Engineer: A lysine juts from a strand at this site on the Schistosoma Rad60/SUMO-like domain-containing protein, facing our antibody Fv.

The target: MSSRNFLKFGVEFNGDGQLFTLECPAVYDDIIYNVSRQFGIPESEISNYCLRKSENSGTTEYYTTEENCRLKTGDVVQLVEIPVSV

The starting Fv: VH: QVQLQESGPGLVKPSETLSLTCTVSGSFTSGSYWHWVRQPPGKGLEGLGVISFSGRTDYNSALMSRVTISKDNSKSQVSLKMSSLTAADTAVYYCARETIWDPPIVWGQGTTVTVSS VL: DIQMTQSPSSLSASLGDRVTISCSASQGIDIFLNWYQQKPDGTVKLLIYYASNLQSGVPSRFSGSGSGTDYTLTISSLQPEDIATYYCQQDLLNIFTFGGGTKLEIK

The two are predicted to dock like this:
């Protein structure tokens, strides 16, 4: 019967990475805020960023809602600017 | 493959400052936390402090007034400075890398420091 | 500050014995507990990470269990190369904090 009070994961941004430990439950908006601020992104610009995860199979998944946080301890994700269609 | 090698003086006099360097070969990737750990002769392992990829540091509260950890990303190096040395600071000093990827923690081979007149 | 209490401090056992080493944290650390083996030459190797995950290349006779505050390292059948000192270490907080160590000897 394990206790799961914390989430420990990695985030990469522009070739740099950092480990994060957050208390559970962690909602997406809190995660993106903590991660973005730790990388020095101004509060006014955080909405321009999202988290992205690439699976070992090459599949890419974007995390864009607070209800869809499926991060687990040991995950590595990327902080990226939300794509803009040109 | 990440490999870590500690280096520095083997013998240092009391009251002086210890300077150690951990040289990283292989991936010096962001996302790593870099630790210094020591082991006095016949005693257990003691964590000294950590530096994050962004340069944020945290130190063992018993030693924080005397310990400074820094890094130089261009040289793939992590450094430890410890001031006001005494004989009690004689130990093997290790650096270690922490990440969430396999292997999550990698240790250097250690370097022996003796503090003696 | 989290204190790690490890027992026993030393242990003597016969080849083939099942060996159990205990580690207790002064407060809950979830599953963020690692186990290390330190050989007599001073080499430190990770055995178990996050309570129960076996590090790649570590023999399957090693296993870890526990959560919260109480953790156990088990060697199912002691081998001659297992002569070492074993340390638990909390990995929830930034600073590594270690148990006092368990010196394992073979009778």
């Amino acid at each position: 019967m394990s206790s799961r009070n914390f989430l420990k994961f990695g985030v990469e941004f522009n070739g740099d990475g950092q480990l994060f430990t957050l208390e559970c439950p962690a909602v997406y908006d809190d995660i993106i805020y903590n991660v973005s601020r730790q990388f020095g992104i101004p509060e006014s610009e955080i909405s321009n960023y999202c988290l992205r995860k690439s699976e070992n199979s090459g599949t890419t998944e974007y995390y864009t809602t607070e209800e869809n946080c499926r991060l687990k301890t040991g995950d590595v994700v990327q902080l990226v600017e939300i794509p803009v269609s040109v | 493959q990440v490999q870590l090698q500690e280096s520095g003086p083997g013998l240092v006099k009391p009251s002086e400052t210890l300077s150690l360097t951990c040289t990283v070969s292989g991936s010096f990737t962001s996302g790593s936390y870099w630790h210094w750990v020591r082991q006095p002769p016949g005693k257990g392992l003691e964590g000294l402090g950590v530096i994050s990829f962004s340069g944020r540091t945290d130190y063992n509260s018993a030693l924080m007034s005397r310990v400074t950890i820094s890094k130089d990303n261009s040289k793939s190096q992590v450094s430890l400075k410890m001031s006001s040395l005494t004989a009690a600071d004689t130990a093997v000093y290790y650096c270690a890398r922490e990440t969430i990827w396999d292997p999550p923690i990698v240790w250097g081979q250690g370097t022996t420091v003796t503090v003696s007149s | 500050d989290i204190q790690m209490t490890q027992s026993p401090s030393s242990l003597s056992a016969s080849l083939g014995d099942r060996v159990t080493i205990s580690c207790s944290a002064s407060q809950g650390i979830d599953i963020f507990l690692n186990w290390y083996q330190q050989k007599p030459d001073g080499t430190v190797k990770l055995l178990i990470y996050y309570a129960s995950n076996l590090q790649s290349g570590v023999p399957s006779r090693f296993s870890g269990s526990g959560s919260g505050t109480d953790y156990t390292l088990t060697i199912s059948s002691l081998q001659p190369e297992d002569i070492a000192t074993y340390y638990c270490q909390q990995d929830l907080l930034n600073i590594f904090t270690f148990g006092g160590g368990t010196k394992l000897e073979i009778k």

How do they meet?

Analyst: That lysine, Lys8, forms salt bridges with HC Glu98 and LC Asp91, while Leu19 and Phe6 offer nonpolar surface. HC and LC mark the antibody's heavy and light chains, each numbered sequentially; unprefixed residues are the target's. All structures and outcomes here come from computation, not measurement.

Engineer: Weaker or stronger: the binder with HC G31L?

Analyst: Stronger, as predicted, so it becomes the baseline. This CDR-H1 glycine only grazes Gly17, Gln18 and Leu19. Leucine reaches Gly10, Glu12, Gly17 and Val76, probably burying more surface, although HC Ile100 leaves Val76.

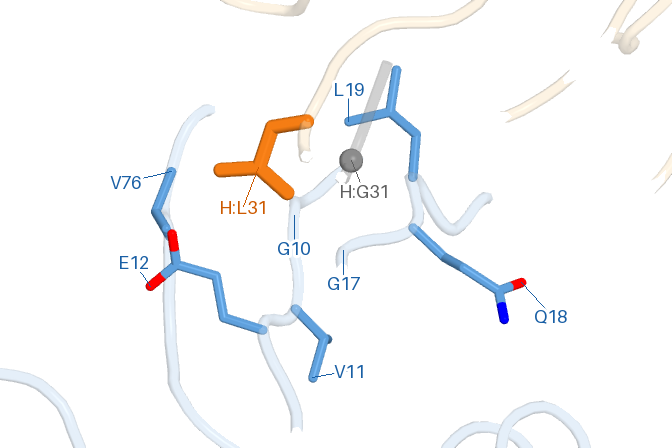
HC G31L near Gly10, Glu12, Gly17 and Val76, with the old residue gray, the new orange and the target blue. Each close-up shows one of several predicted models, with close polar atoms joined by dashes; some don't hold up in repeat predictions, and the text doesn't count them.

Engineer: Categorise HC Y33N with LC D30W: affinity-enhancing, affinity-reducing or affinity-neutral.

Analyst: Affinity-reducing, in the prediction. HC Tyr33 hydrogen-bonds to the Leu19 backbone, and LC Asp30 to that of Phe6. Asparagine may be too short, or tryptophan too bulky, but the variant cannot be placed reliably.

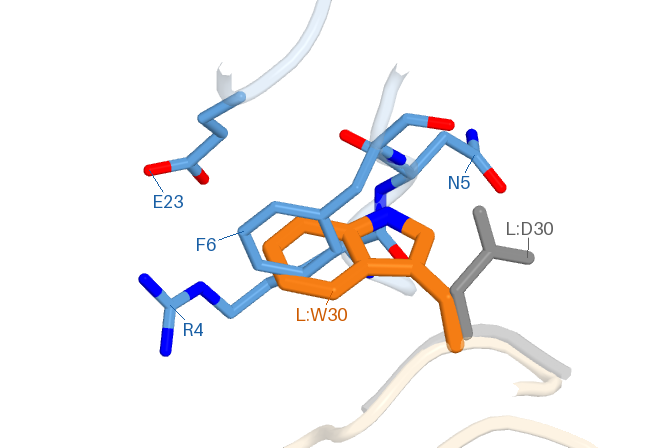
LC D30W overlaid on the baseline pose, near Arg4, Asn5 and Phe6.

Engineer: Does LC D30G/F32L disrupt association with the target?

Analyst: No, predicted association is promoted, and both replacements enter the baseline. In CDR-L1, glycine gives up the Phe6 backbone bond, while leucine keeps phenylalanine's contacts with Phe6 and Lys8 but not Thr73. LC Tyr50 now meets Thr73, and HC Ser30 bonds backbone to backbone with Gly17, suggesting that smaller residues let the Fv resettle.

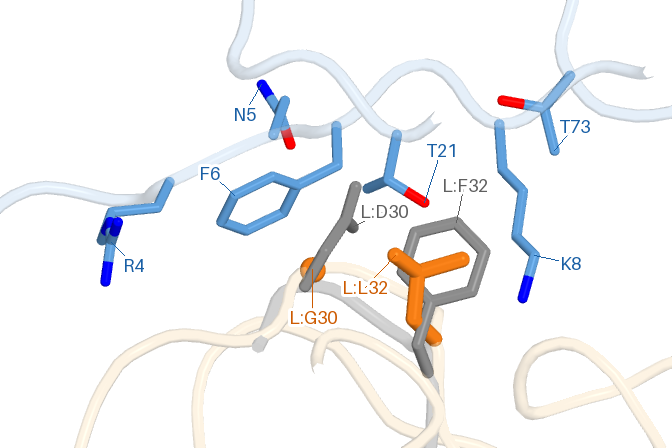
LC D30G/F32L near Arg4, Phe6, Lys8 and Thr73.

Engineer: If built, would LC L92Q beat the baseline?

Analyst: Probably not; it is expected to fall short. The CDR-L3 leucine rests against Phe6, whereas glutamine finds no lasting contact. That ring seems to prefer a nonpolar partner.

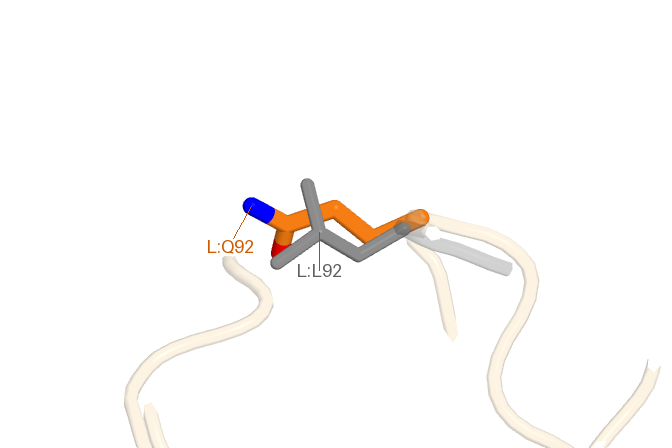
LC L92Q, with the earlier binder overlaid on the new pose.

Engineer: Is HC S54F with LC G28S an improvement?

Analyst: No, it is a large predicted step backward. HC Ser54 in CDR-H2 skims Asp16, while phenylalanine covers Asp16, Gln18 and Phe39. LC Ser28 bonds to Arg4, as glycine does, but LC Gln27 loses its own Arg4 bond. These contacts hardly explain so large a drop.

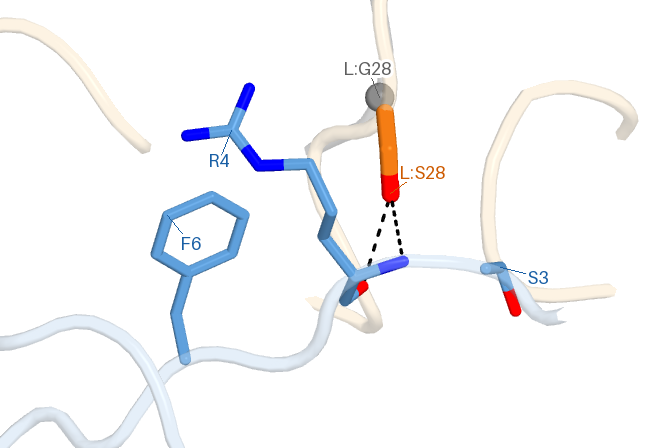
LC G28S near Ser3, Arg4 and Phe6.

Engineer: Weaker or stronger: HC I100D with LC Y50K?

Analyst: Far weaker, as computed, with no dependable pose. HC Ile100 in CDR-H3 lies against Lys8, Phe9 and Gly74, and LC Tyr50 in CDR-L2 against Thr73. Burying a charge in either place could be costly.

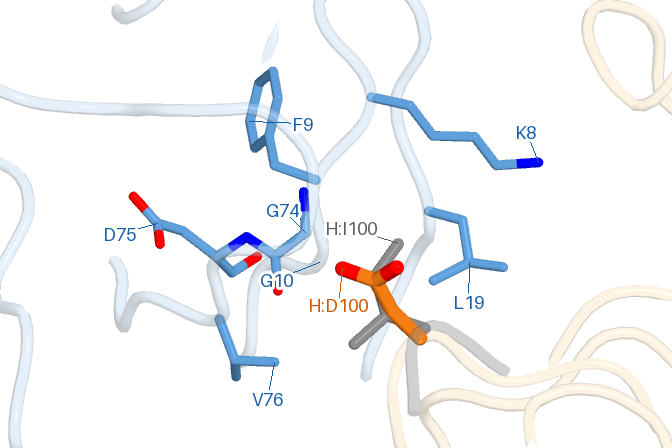
HC I100D overlaid on the baseline pose, near Lys8, Phe9 and Gly74.

Engineer: How would you categorise HC Y33S/I100Y?

Analyst: As sharply reducing predicted affinity. No trustworthy pose emerges. Serine probably cannot reach the Leu19 backbone as HC Tyr33 does, and tyrosine may crowd the space isoleucine fills beside Phe9.

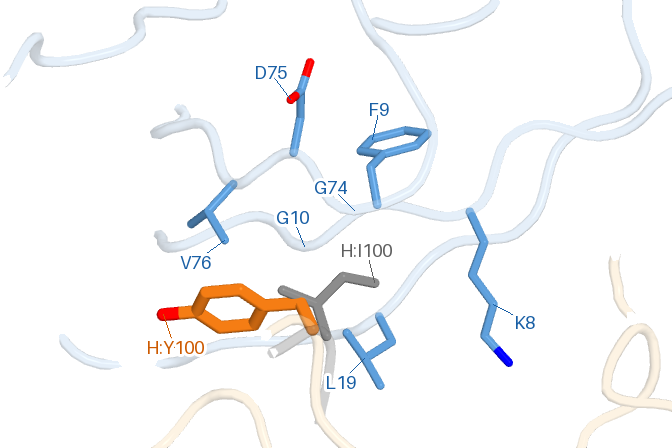
HC I100Y near Lys8, Phe9, Leu19 and Gly74.

Engineer: Does HC S30N with LC Y50H disrupt association?

Analyst: No, modelled association is about the same, and the baseline stands. Asparagine keeps serine's Gly17 bond and adds bonds to the Gly15 and Asp16 backbones, while histidine loses tyrosine's Thr73 contact. Gain and loss may cancel.

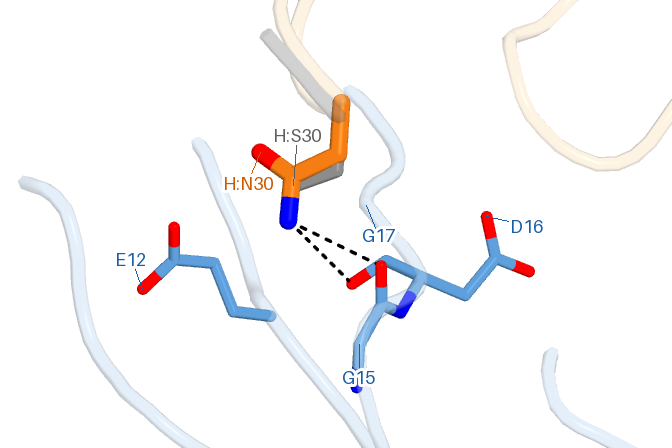
HC S30N near Gly15, Asp16 and Gly17.

Engineer: Would HC L31Q with LC G30E beat the baseline?

Analyst: Probably not; it is predicted to fall far short, and its placement is uncertain. Glutamine puts a polar group where leucine nestles against Gly10, Leu19 and Val76. Glutamate adds bulk and charge where glycine brushes Arg4 and Phe6. Either could be responsible.

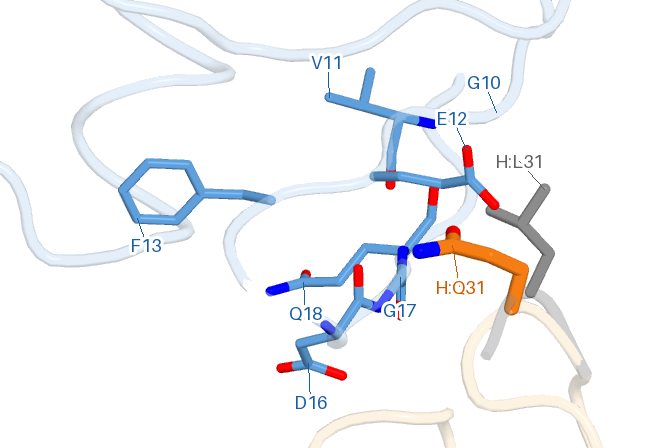
HC L31Q overlaid on the baseline pose, near Gly10, Glu12 and Gly17.

Engineer: Is HC S30D/S54A an improvement?

Analyst: No, computed binding steps backward. Aspartate forfeits serine's contacts with Asp16 and Gly17 and sits near Glu12, which likely repels it. HC Ala54, like the serine it replaces, scarcely meets Asp16.

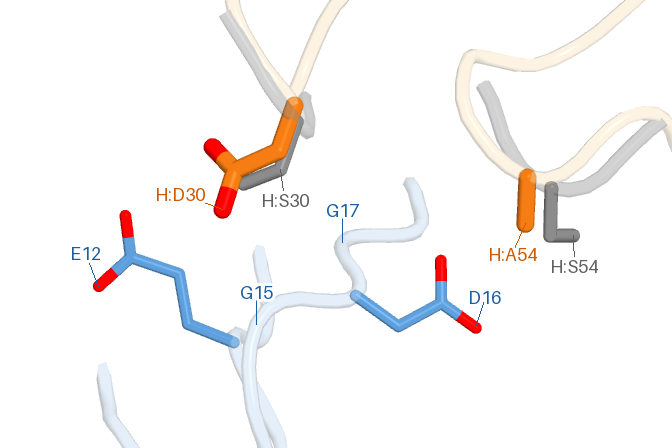
HC S30D/S54A near Glu12, Asp16 and Gly17.

Engineer: Weaker or stronger in the trial of HC S30I/L31E?

Analyst: Far weaker, by prediction, and without a credible pose. Glutamate would turn leucine's nonpolar contact into a negative charge near Glu12. Isoleucine may also fit poorly in serine's place beside Asp16 and Gly17.

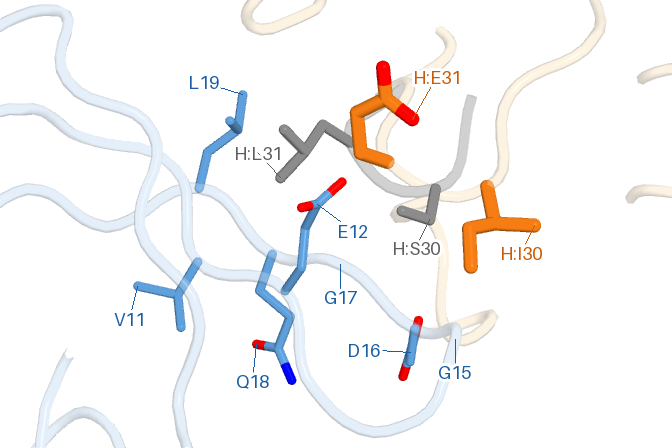
HC S30I/L31E overlaid on the baseline pose, near Glu12, Asp16 and Gly17.

Engineer: Categorise HC W101Y.

Analyst: Affinity-neutral, as modelled, so tryptophan stays. Both rings lean on Val76 from CDR-H3, and the smaller apparently suffices.

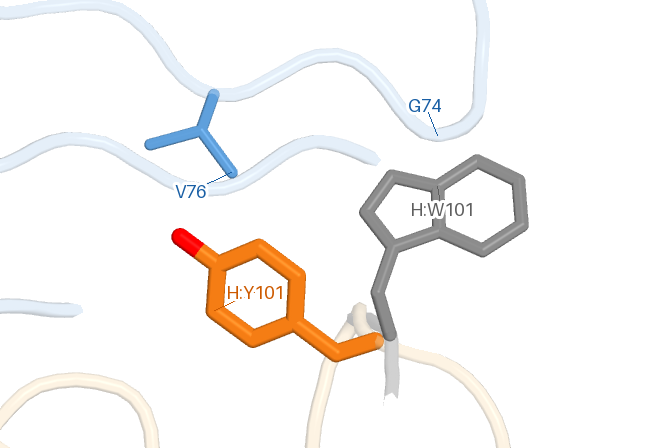
HC W101Y near Gly74 and Val76.

Engineer: Does HC L31Y with LC D91E disrupt association?

Analyst: Yes, predicted association is disrupted. Tyrosine gains a hydrogen bond to Glu12 but lacks leucine's contacts with Gly10, Gln18, Leu19 and Val76, and HC Ser30 lets go of Asp16 and Gly17. LC Glu91 preserves the salt bridge and backbone bond to Lys8, so I suspect the tyrosine, though this trial cannot separate them.

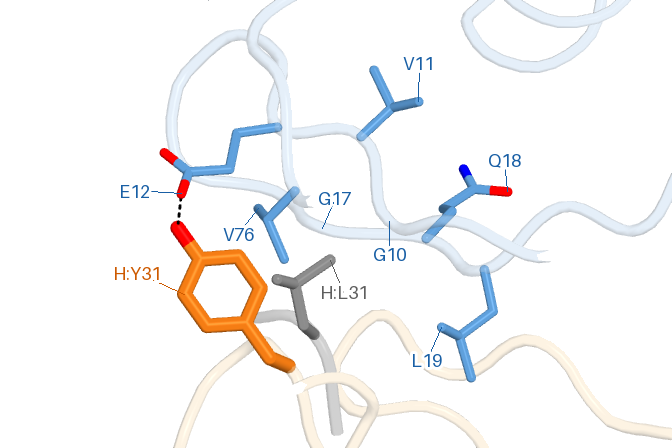
HC L31Y near Glu12, Gly17, Leu19 and Val76.

Engineer: If built, would HC I100T beat the baseline?

Analyst: Probably not; they are expected to be even, so isoleucine remains. Threonine loses Lys8 but still touches Phe9 and Gly74, perhaps because it is similarly branched.

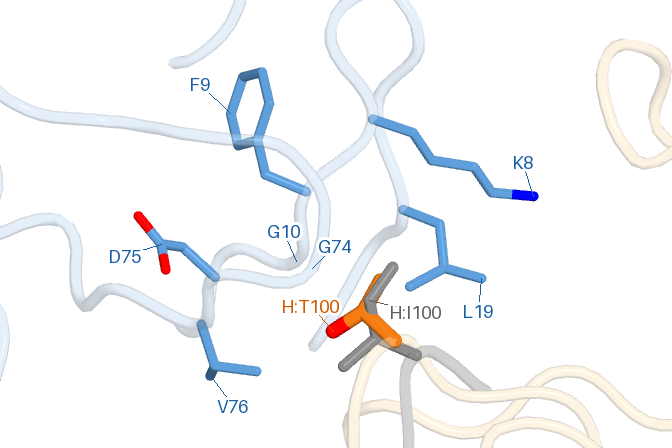
HC I100T near Lys8, Phe9 and Gly74.

Engineer: Is HC L31G/S32D an improvement?

Analyst: Yes, a predicted improvement, and the new baseline. Glycine trades leucine's packing for a backbone-to-backbone bond with Gly17, and HC Ile100 shifts from Lys8 and Phe9 toward Gly10 and Gly17. Neither serine nor aspartate at HC position 32 holds a steady contact. Since leucine beats glycine in the starting design, context seems to matter. The aspartate might reshape the loop, but the contacts do not establish that.

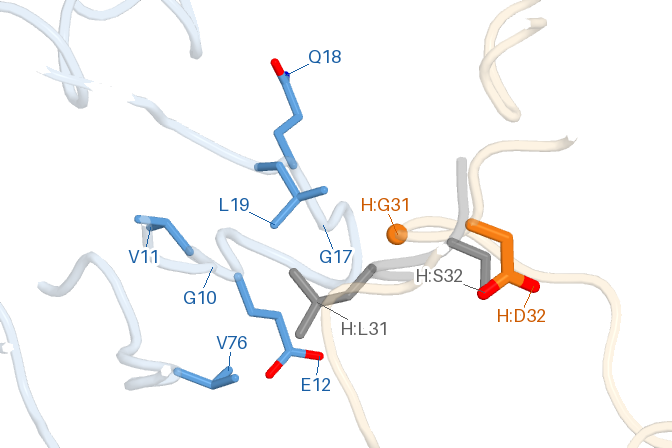
HC L31G/S32D near Gly10, Glu12, Gly17 and Leu19.

Engineer: Weaker or stronger: HC E98R/W101F?

Analyst: Neither, in the prediction, so the baseline holds. In CDR-H3, arginine keeps the Leu19 contact but swaps the Lys8 salt bridge for a like charge. Phenylalanine retains Val76 but not Glu12. New Gln18 contacts from HC Tyr33 and HC Arg56 may compensate.

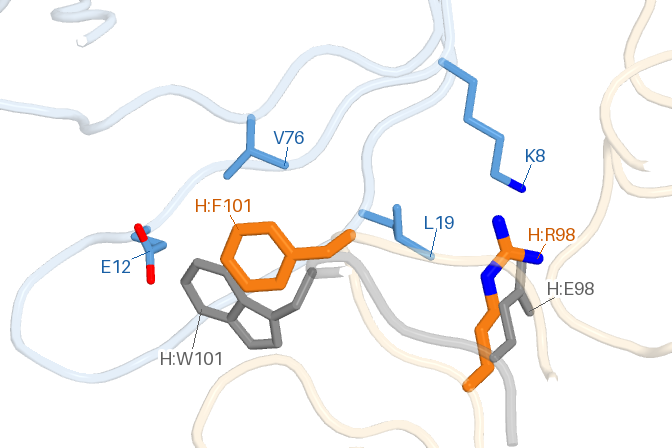
HC E98R/W101F near Lys8, Glu12, Leu19 and Val76.

Engineer: Which design comes out best?

Analyst: The one carrying HC S32D and LC D30G/F32L, with HC position 31 back at glycine. Its predicted binding is far better than the start's, with moderate confidence in the interface.

Its sequence: VH: QVQLQESGPGLVKPSETLSLTCTVSGSFTSGDYWHWVRQPPGKGLEGLGVISFSGRTDYNSALMSRVTISKDNSKSQVSLKMSSLTAADTAVYYCARETIWDPPIVWGQGTTVTVSS VL: DIQMTQSPSSLSASLGDRVTISCSASQGIGILLNWYQQKPDGTVKLLIYYASNLQSGVPSRFSGSGSGTDYTLTISSLQPEDIATYYCQQDLLNIFTFGGGTKLEIK

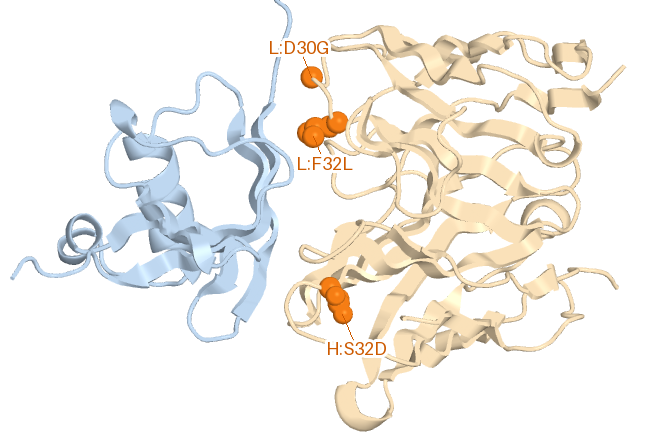
The whole final complex, target pale blue and binder pale orange, with side chains that differ from the start as orange spheres.

Engineer: What does this target want from a binder?

Analyst: The predictions favor nonpolar cover for Phe6 from LC Leu92, alongside the compact pair LC Gly30 and LC Leu32. Lys8 pairs with LC Asp91 and HC Glu98, though the latter bridge appears dispensable in one combination. The Gly17 and Leu19 backbones take hydrogen bonds from HC Ser30, HC Gly31 and HC Tyr33. HC position 31 does well as leucine, and better as glycine beside HC Asp32. Isoleucine or threonine suits HC position 100, an aromatic ring at HC position 101 covers Val76, and LC Tyr50 covers Thr73.

They disfavor glutamine at LC position 92. From paired replacements, and so less certainly, they also argue against acids at HC positions 30 and 31 near Glu12, glutamine or tyrosine at HC position 31, shortening HC Tyr33, aspartate or tyrosine at HC position 100, and bulk at LC position 30 or HC position 54.